# Reading a minibinder interface on a MaoC/PaaZ protein

A phenylalanine, set in a loop beside a glutamine, is the landmark of this site on a MaoC/PaaZ C-terminal domain-containing protein from Rhodococcus. Nearby lie a proline, a second aromatic ring and charged side chains of both signs.

Target sequence: MGTATKQAFYYEDFDIGDTFVTPSRTVGLAEVSTFAGLSGDFNPIHTDDVFAKKSQFGERIAHGVLGMSIVTGLVTRLGVFEACTIALLGIEDWRFKGPVFDGDTIRVEVLIEDKKVTSDGERGVLRRRYRVLNQRDEIVQEGVMPLLVHLRPE

Starting binder, 64 residues in three helices: MSEEDKRDALRAMLITLRHRLRKVLEELERTGDIEKASRKARAIIEEHKEIYENGKLELFLEDL

Predicted starting complex, target first:
């Protein structure tokens, strides 16, 4: 049985235009209920089936930020940022473009939209654009998560 | 609402409509109850149509 060899990637190994696709993950109501308890966000659209049934969505939807949390986990599973990651610098221009329902399966397409070396010449910044897609190839979230990364060691 | 907001709201409405109608179809296949499925489908379509025609697409971005 063969095993894929994981390569260590650093700033120099990414090119503008590079695209990666994460593994997928199914989102269930167990995750939604747990996140409500963790976050304290008990908005009835996430927690109350009677309320949600009357809503424009017809059933409970996942919190948008639960989606964001799952996205960071899916991107970690790519492995390509493991060796070089110093810090997530922020979340920019994040838009919620569609609901995530119980049983939806999501994945992330990651685009290296831009890259630059810091002014002191010691680190890199990768501007990573994320497109979050469900099992029907519908975009449900999109935004940027810039990453501070190591340059290749000498 | 910006053009990007309108596009996102329309996308959210369409994703929602597809999901809700799929659930109706699944129920029809499970139960065989044509009258109930027809009634549910009509209600969903009228709700979304009314929201669209009254310029309230942003409701489909609400609480996402």
């Amino acid at each position: 049985m063969g095993t894929a060899t994981k390569q260590a990637f650093y700033y120099e190994d990414f090119d503008i235009g590079d695209t990666f696709v994460t593994p997928s993950r199914t989102v269930g109501l167990a995750e939604v209920s747990t996140f409500a308890g963790l976050s304290g966000d008990f908005n009835p659209i996430h927690t109350d089936d009677v309320f949600a049934k009357k809503s424009q969505f017809g059933e409970r939807i996942a919190h948008g930020v639960l989606g964001m949390s799952i996205v960071t986990g899916l991107v970690t599973r790519l492995g390509v940022f493991e060796a070089c990651t110093i810090a997530l610098l922020g979340i920019e221009d994040w838009r919620f473009k569609g609901p995530v329902f119980d049983g939806d399966t999501i994945r992330v397409e990651v685009l290296i939209e831009d890259k630059k070396v810091t002014s002191d010449g010691e680190r890199g910044v990768l501007r990573r654009r994320y497109r979050v897609l469900n099992q029907r190839d519908e975009i449900v979230q999109e935004g940027v998560m810039p990453l501070l990364v190591h340059l290749r060691p000498e | 609402m910006s053009e990007e907001d309108k596009r996102d709201a329309l996308r959210a409405m369409l994703i929602t409509l597809r999901h809700r109608l799929r659930k109706v179809l699944e129920e029809l296949e499970r139960t065989g109850d044509i009258e109930k499925a027809s009634r549910k489908a009509r209600a969903i379509i009228e709700e979304h149509k009314e929201i669209y025609e009254n310029g309230k697409l942003e409701l489909f971005l609400e609480d996402l």

All structures here are computed, and each effect comes from a prediction model's score for the interface rather than from measurement. Every trial swaps binder residues in the parent sequence, meaning the best design so far.

Binder helix 1 runs from the target's R95 and K97 past its P99 to its F57 and E59. Helix 3 and the tail meet the target's Q56, N43 and I45.

## The scaffold and the ends of the chain

In trial 1, S38→I is predicted to strengthen binding. Neither side chain at this helix 2 position makes steady contact with the target, so the effect is probably indirect. Elsewhere, binder R11 settles against target K97, binder A12 gains a backbone hydrogen bond to it, and binder R18 leaves the like-charged target R136. The swap enters the parent sequence.

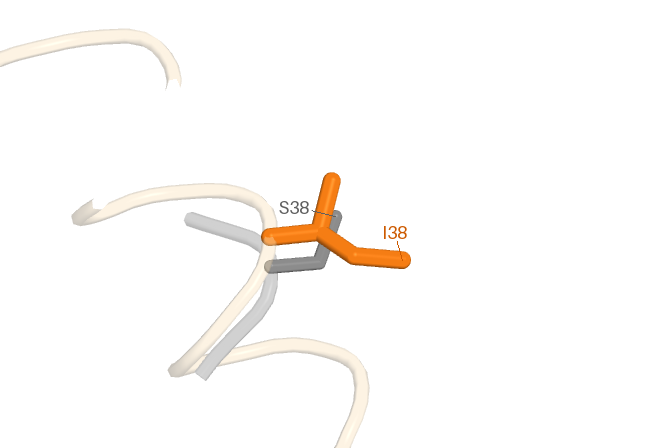
S38→I, with the old side chain gray and the new one orange; target residues, blue in close-ups, are too distant to appear. Here and below, any dashes link polar atoms that lie close in one sampled model; the text counts only contacts that most of the models share.

Trial 2, L59→Q/L64→R, is inferior by the score. Position 59 in helix 3 keeps its backbone hydrogen bond to target Q56. The terminal leucine, however, nestles among target F57, F96, G98 and P99, whereas arginine only grazes H46, F57 and I61. Vacating that nonpolar patch is the likelier cost.

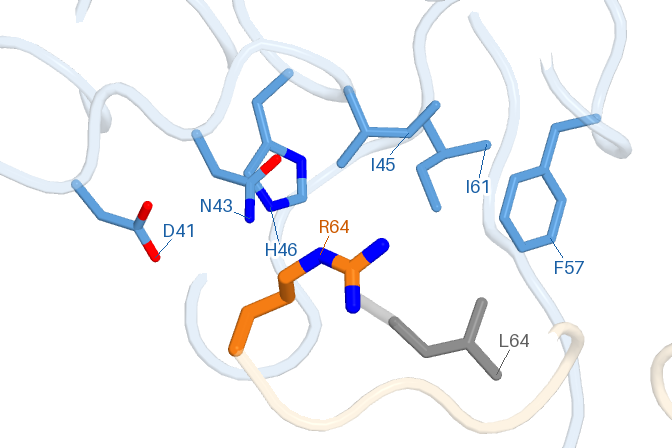
L64→R near target H46, F57 and I61, with the old binder overlaid on the new pose.

The E4→R/L61→D pair of trial 3 is computed to be unfavorable. At the start of helix 1, a salt bridge to target R95 becomes a meeting of two positive charges, a plausible penalty. In helix 3, aspartate gives up leucine's faint contact with target F96, and binder D8 also loses its bridge to target K97.

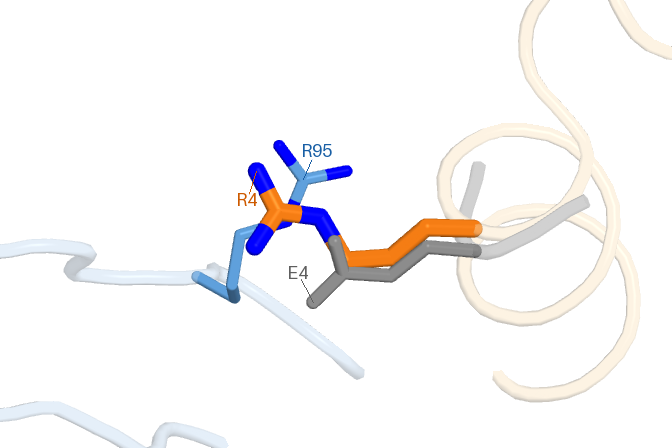
E4→R beside target R95.

Trial 4 makes K6→R/L57→I/D63→Y and is superior by the score. Positions 6 and 57 have no steady target contact before or after. In the tail, tyrosine trades aspartate's hydrogen bond to target N43 for a surface that rests against both N43 and I45. Broader coverage may help, though no swap is tested alone. All three are carried forward.

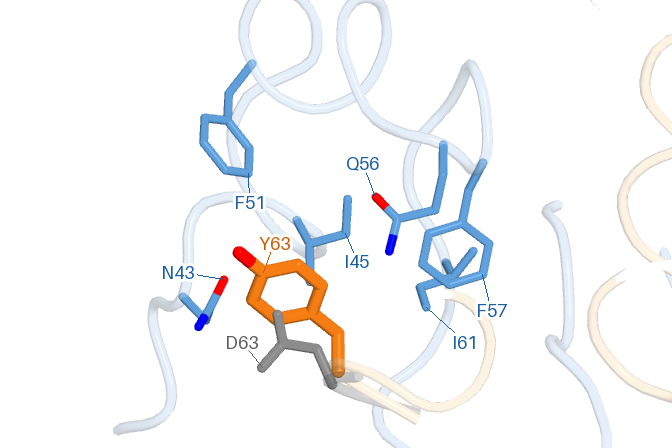
D63→Y among target N43, I45, F51 and F57.

## Around target Q56 and P99

F60→L, in trial 5, is predicted to weaken binding. The helix 3 phenylalanine lies against target Q56, and leucine touches both Q56 and F57. Yet binder L59 loses its hydrogen bond to Q56, and binder Y63 shifts from target N43 toward F57. The flat ring may hold this end of the binder in register.

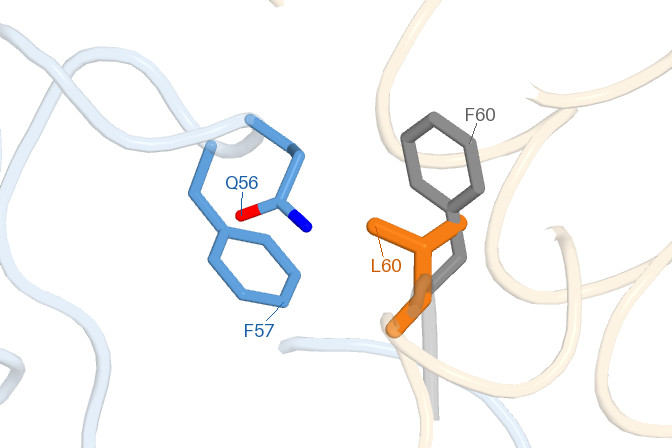
F60→L next to target Q56 and F57.

Trial 6 combines L59→R/F60→L, and the result is inferior by the score. Leucine 60 again reaches target F57, while arginine 59 only skims Q56, without the backbone hydrogen bond. Since F60→L alone loses that bond too, arginine need not be responsible.

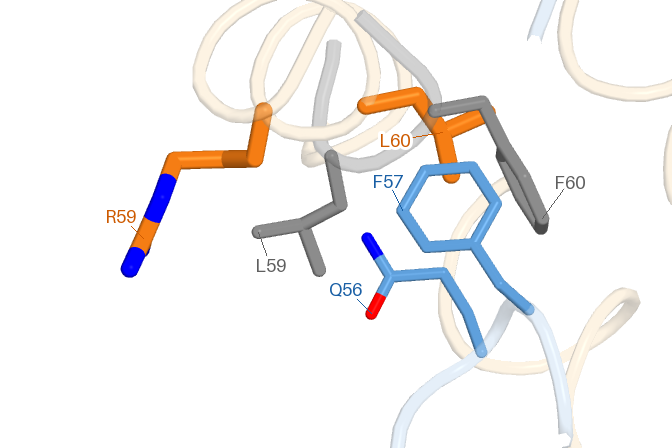
L59→R/F60→L facing target Q56 and F57.

With I15→E/I51→G, trial 7 is computed to be strongly unfavorable. In the parent sequence, I15 of helix 1 sits against target P99 and E138, and I51 of helix 2 brushes Q56. The variant has no reliable placement, so its contacts cannot be read. An acid near E138 and a helix-loosening glycine are both possible causes.

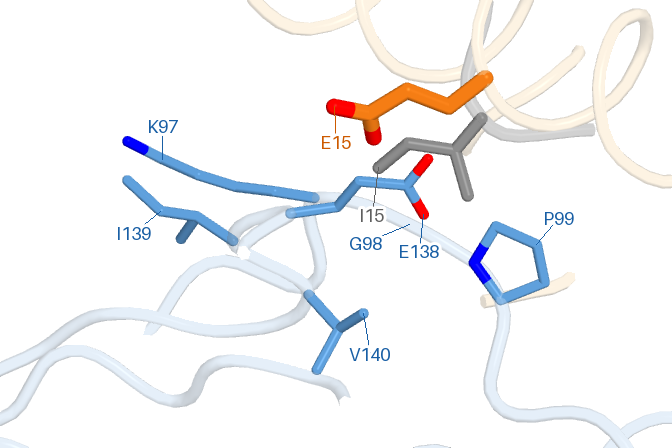
I15→E near target P99 and E138.

Trial 8, R20→T/F60→L, is predicted to weaken binding greatly. R20 in helix 1 lies along target Q56 and F57 and donates a hydrogen bond to the Q56 backbone, which the short threonine hardly reaches. The drop exceeds that of F60→L alone, suggesting that the arginine matters in its own right.

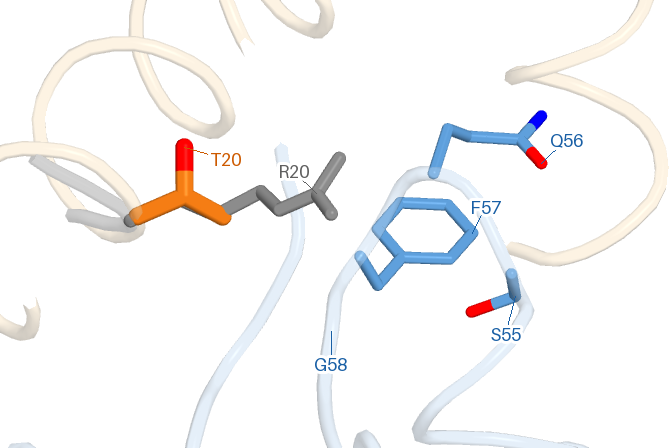
R20→T opposite target Q56, F57 and G58.

## The K97 backbone and the rim of the site

For trial 9, R7→E/R11→N is computed to be favorable. Position 7 stays clear of the target. Further along helix 1, an arginine leaning on the positive target K97 gives way to an asparagine that hydrogen-bonds to the backbones of K97 and I139. A compact, neutral amide seems suited to this spot, although the swap at 7 may contribute. Both join the parent sequence.

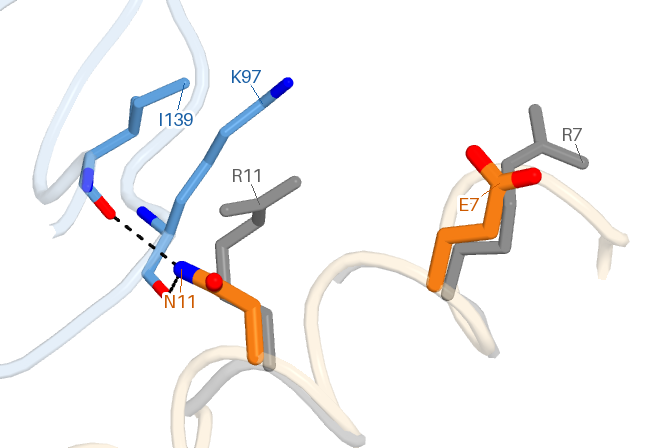
R7→E/R11→N, with target K97 and I139.

N54→G in trial 10 is about neutral by the score. Neither residue at this helix 2 position engages the target steadily, which fits the outcome. The parent sequence keeps asparagine.

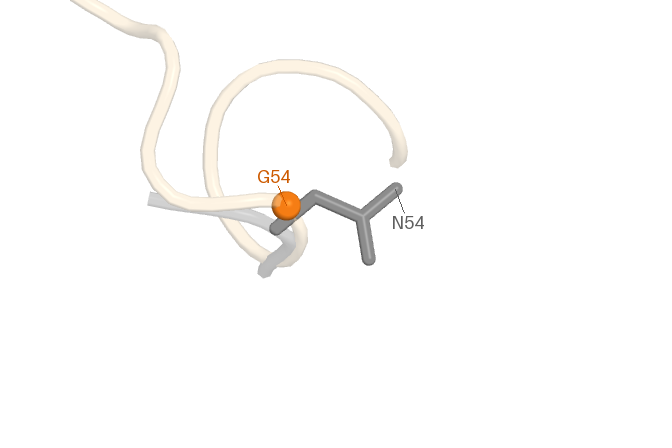
N54→G, with no target residue close enough to draw.

Trial 11, A12→K, is far inferior by the score. Lysine retains the backbone hydrogen bond to target K97, adds a bond to the F96 backbone and touches the whole stretch from F96 to P99. Meanwhile binder D8 eases away from K97, and binder R20 and E62 lose contacts with target Q56. Despite its extra contacts, the longer side chain may crowd a close approach of helix 1.

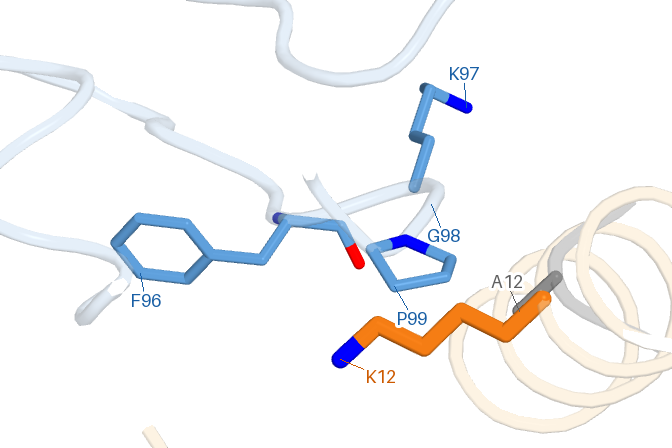
A12→K against target F96, K97, G98 and P99.

Binding is predicted to weaken in trial 12, with N11→E/H19→W. Glutamate cannot donate asparagine's hydrogen bonds and scarcely meets target K97. Tryptophan, mid-helix, preserves histidine's contacts with target E59 and F101 and extends to R136. However, binder A12 loses its bond to K97 and binder K23 its salt bridge to E59. Either swap could be at fault.

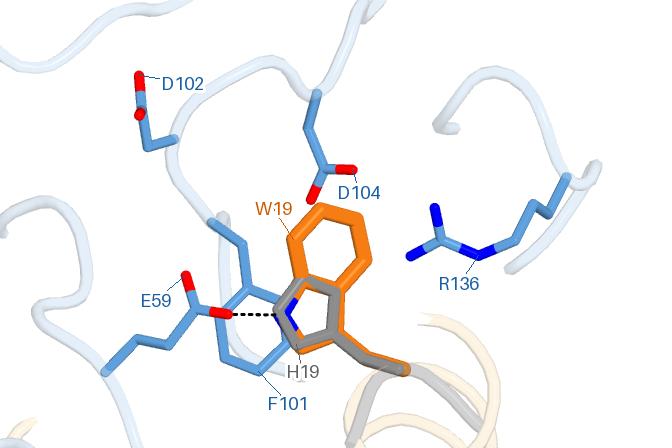
H19→W near target E59, F101 and R136.

## Helix 1 and the tail around target F57

Trial 13 brings I15→K/H48→A/L64→E and is computed to be highly unfavorable. Lysine 15 bonds to the target's K97 and I139 backbones but leaves P99, and binder N11 and A12 lose their bonds there. Glutamate 64 abandons the nonpolar patch for a backbone hydrogen bond with target H46. Alanine 48 forfeits only a glancing contact with target Q56. Losing two hydrophobic anchors probably outweighs the new bonds.

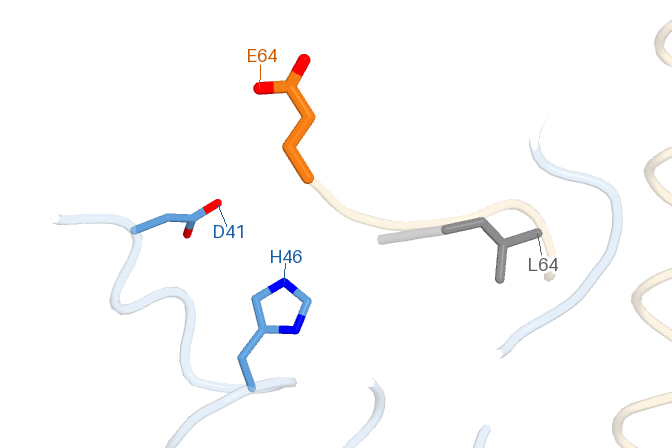
L64→E near target D41 and H46, with the old binder overlaid on the new pose.

The swaps of trial 14, R20→E/L61→I, prove inferior by the score. Position 61 remains in marginal contact with target F96. Glutamate 20 cannot donate a bond to the target's Q56 backbone and only skirts Q56 to G58, while binder E62 also lets go of Q56. As with threonine, the missing arginine is the likely explanation.

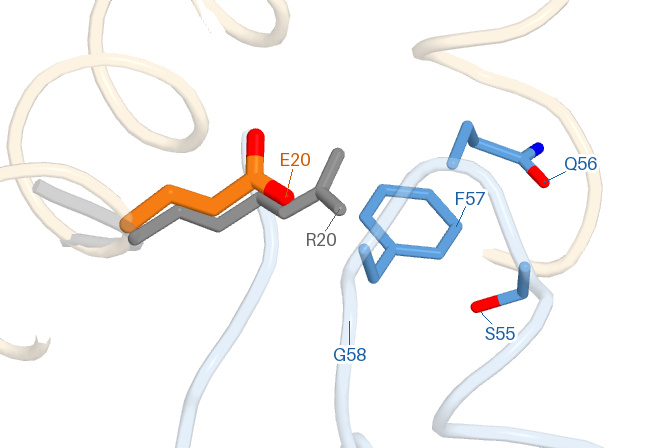
R20→E beside target Q56, F57 and G58.

In trial 15, A12→V/H19→E/L59→D is predicted to weaken binding sharply. Valine touches target F57 and K97 but lacks alanine's backbone hydrogen bond. Glutamate 19 gains a salt bridge to target R136, yet replaces a hydrogen bond to E59 with like charges side by side. Aspartate 59 keeps the backbone bond to target Q56. Bulk at 12 and repulsion at 19 may both count.

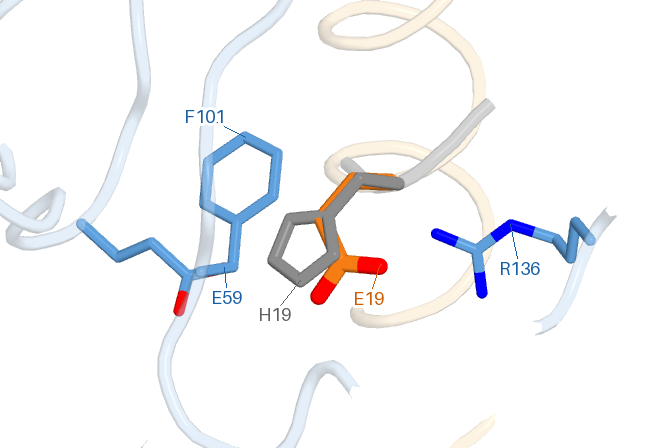
H19→E among target E59, F101 and R136.

Trial 16, D8→W/T16→L, scores as far inferior. Tryptophan lies against target R95 and K97 but cannot form aspartate's salt bridges, and binder E4 loses R95 as well. Leucine extends threonine's contact with target F57 to Q56 and F101, while binder R20 loses its bond to Q56. Added nonpolar surface apparently fails to repay these polar losses.

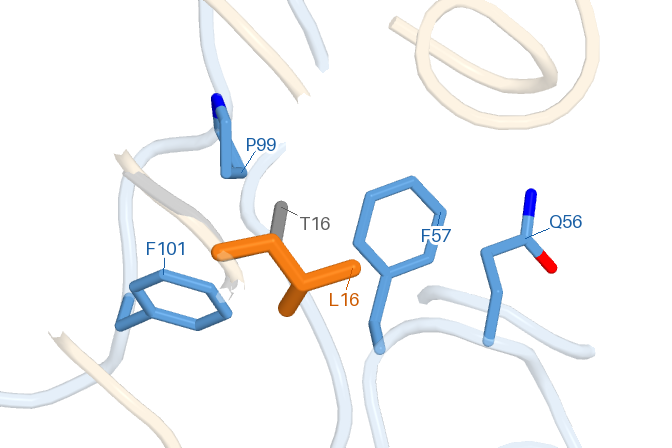
T16→L with target Q56, F57, P99 and F101.

## Between target P99 and E138

The N11→R/I15→L/E47→D combination in trial 17 is computed to be very unfavorable. Arginine 11 bonds to the target's I139 backbone but no longer to K97. Leucine 15 retains target E138 and misses P99, hinting that shape matters as well as hydrophobicity. Position 47 in helix 2 remains peripheral, near target Q56. The individual costs cannot be separated.

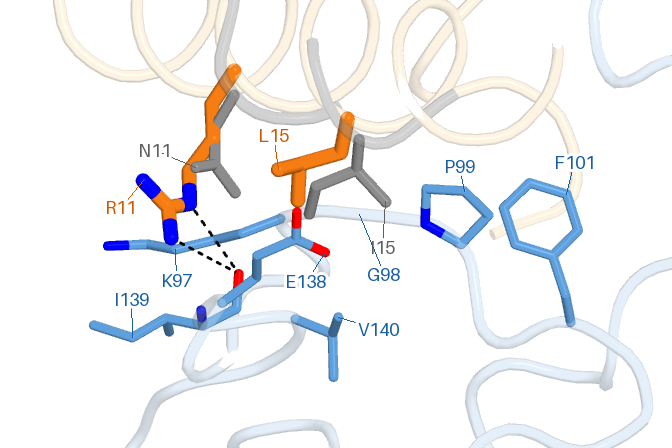
N11→R/I15→L near target K97, P99, E138 and I139.

Trial 18, I15→N/R18→H, is predicted to weaken binding. Asparagine stays against target E138 and bonds to the I139 backbone, but it too leaves P99. One turn along the helix, histidine reduces arginine's salt bridge with E138 to a hydrogen bond. Both changes could contribute.

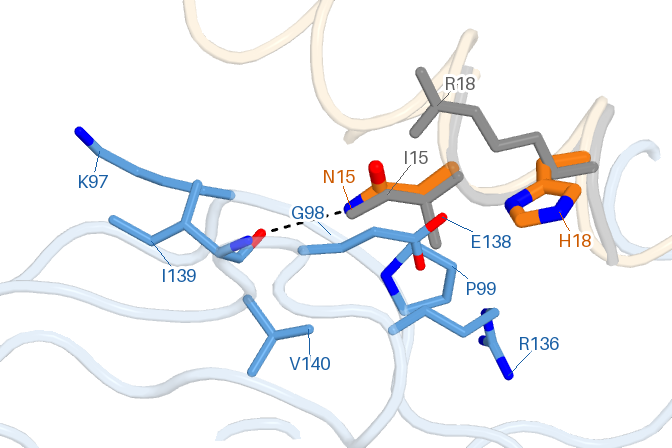
I15→N/R18→H near target P99, E138 and I139.

## What the target wants from a binder

The best design is that of trial 9, carrying K6→R/R7→E/R11→N/S38→I/L57→I/D63→Y. It is far superior to the start by the score, and its interface is confidently predicted.

Final binder: MSEEDREDALNAMLITLRHRLRKVLEELERTGDIEKAIRKARAIIEEHKEIYENGKIELFLEYL

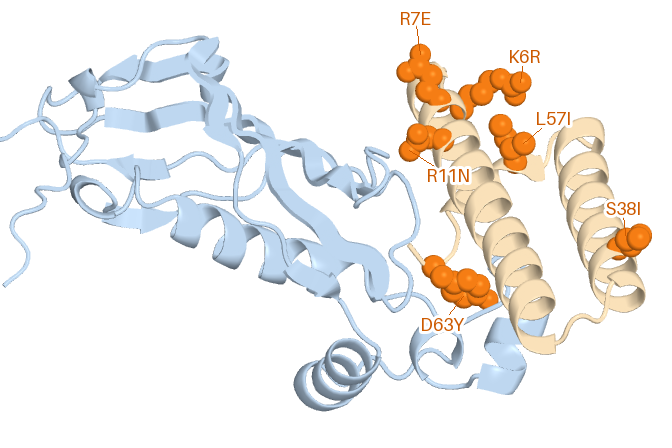
The final complex, with the target pale blue, the binder pale orange and side chains that differ from the start as orange spheres.

Along binder helix 1, the predictions favor acids at 4 and 8 facing target R95 and K97, a neutral hydrogen-bond donor at 11, and a small residue at 12 close to the target backbone. They favor isoleucine at 15 against target P99, arginine at 18 for E138, histidine at 19 between E59 and F101, and arginine at 20 reaching the Q56 backbone.

At the binder's other end, they favor phenylalanine at 60 beside target Q56, tyrosine at 63 over N43 and I45, and leucine at 64 in the patch formed by F57, F96 and P99. Isoleucine at 38 helps from outside the interface.

They disfavor bulk at 12, charge at 15 or 64, and like charges facing target R95 or E59. The evidence is clearest for positions 12, 38 and 60, where single swaps change the score, while the other preferences are inferred from combinations.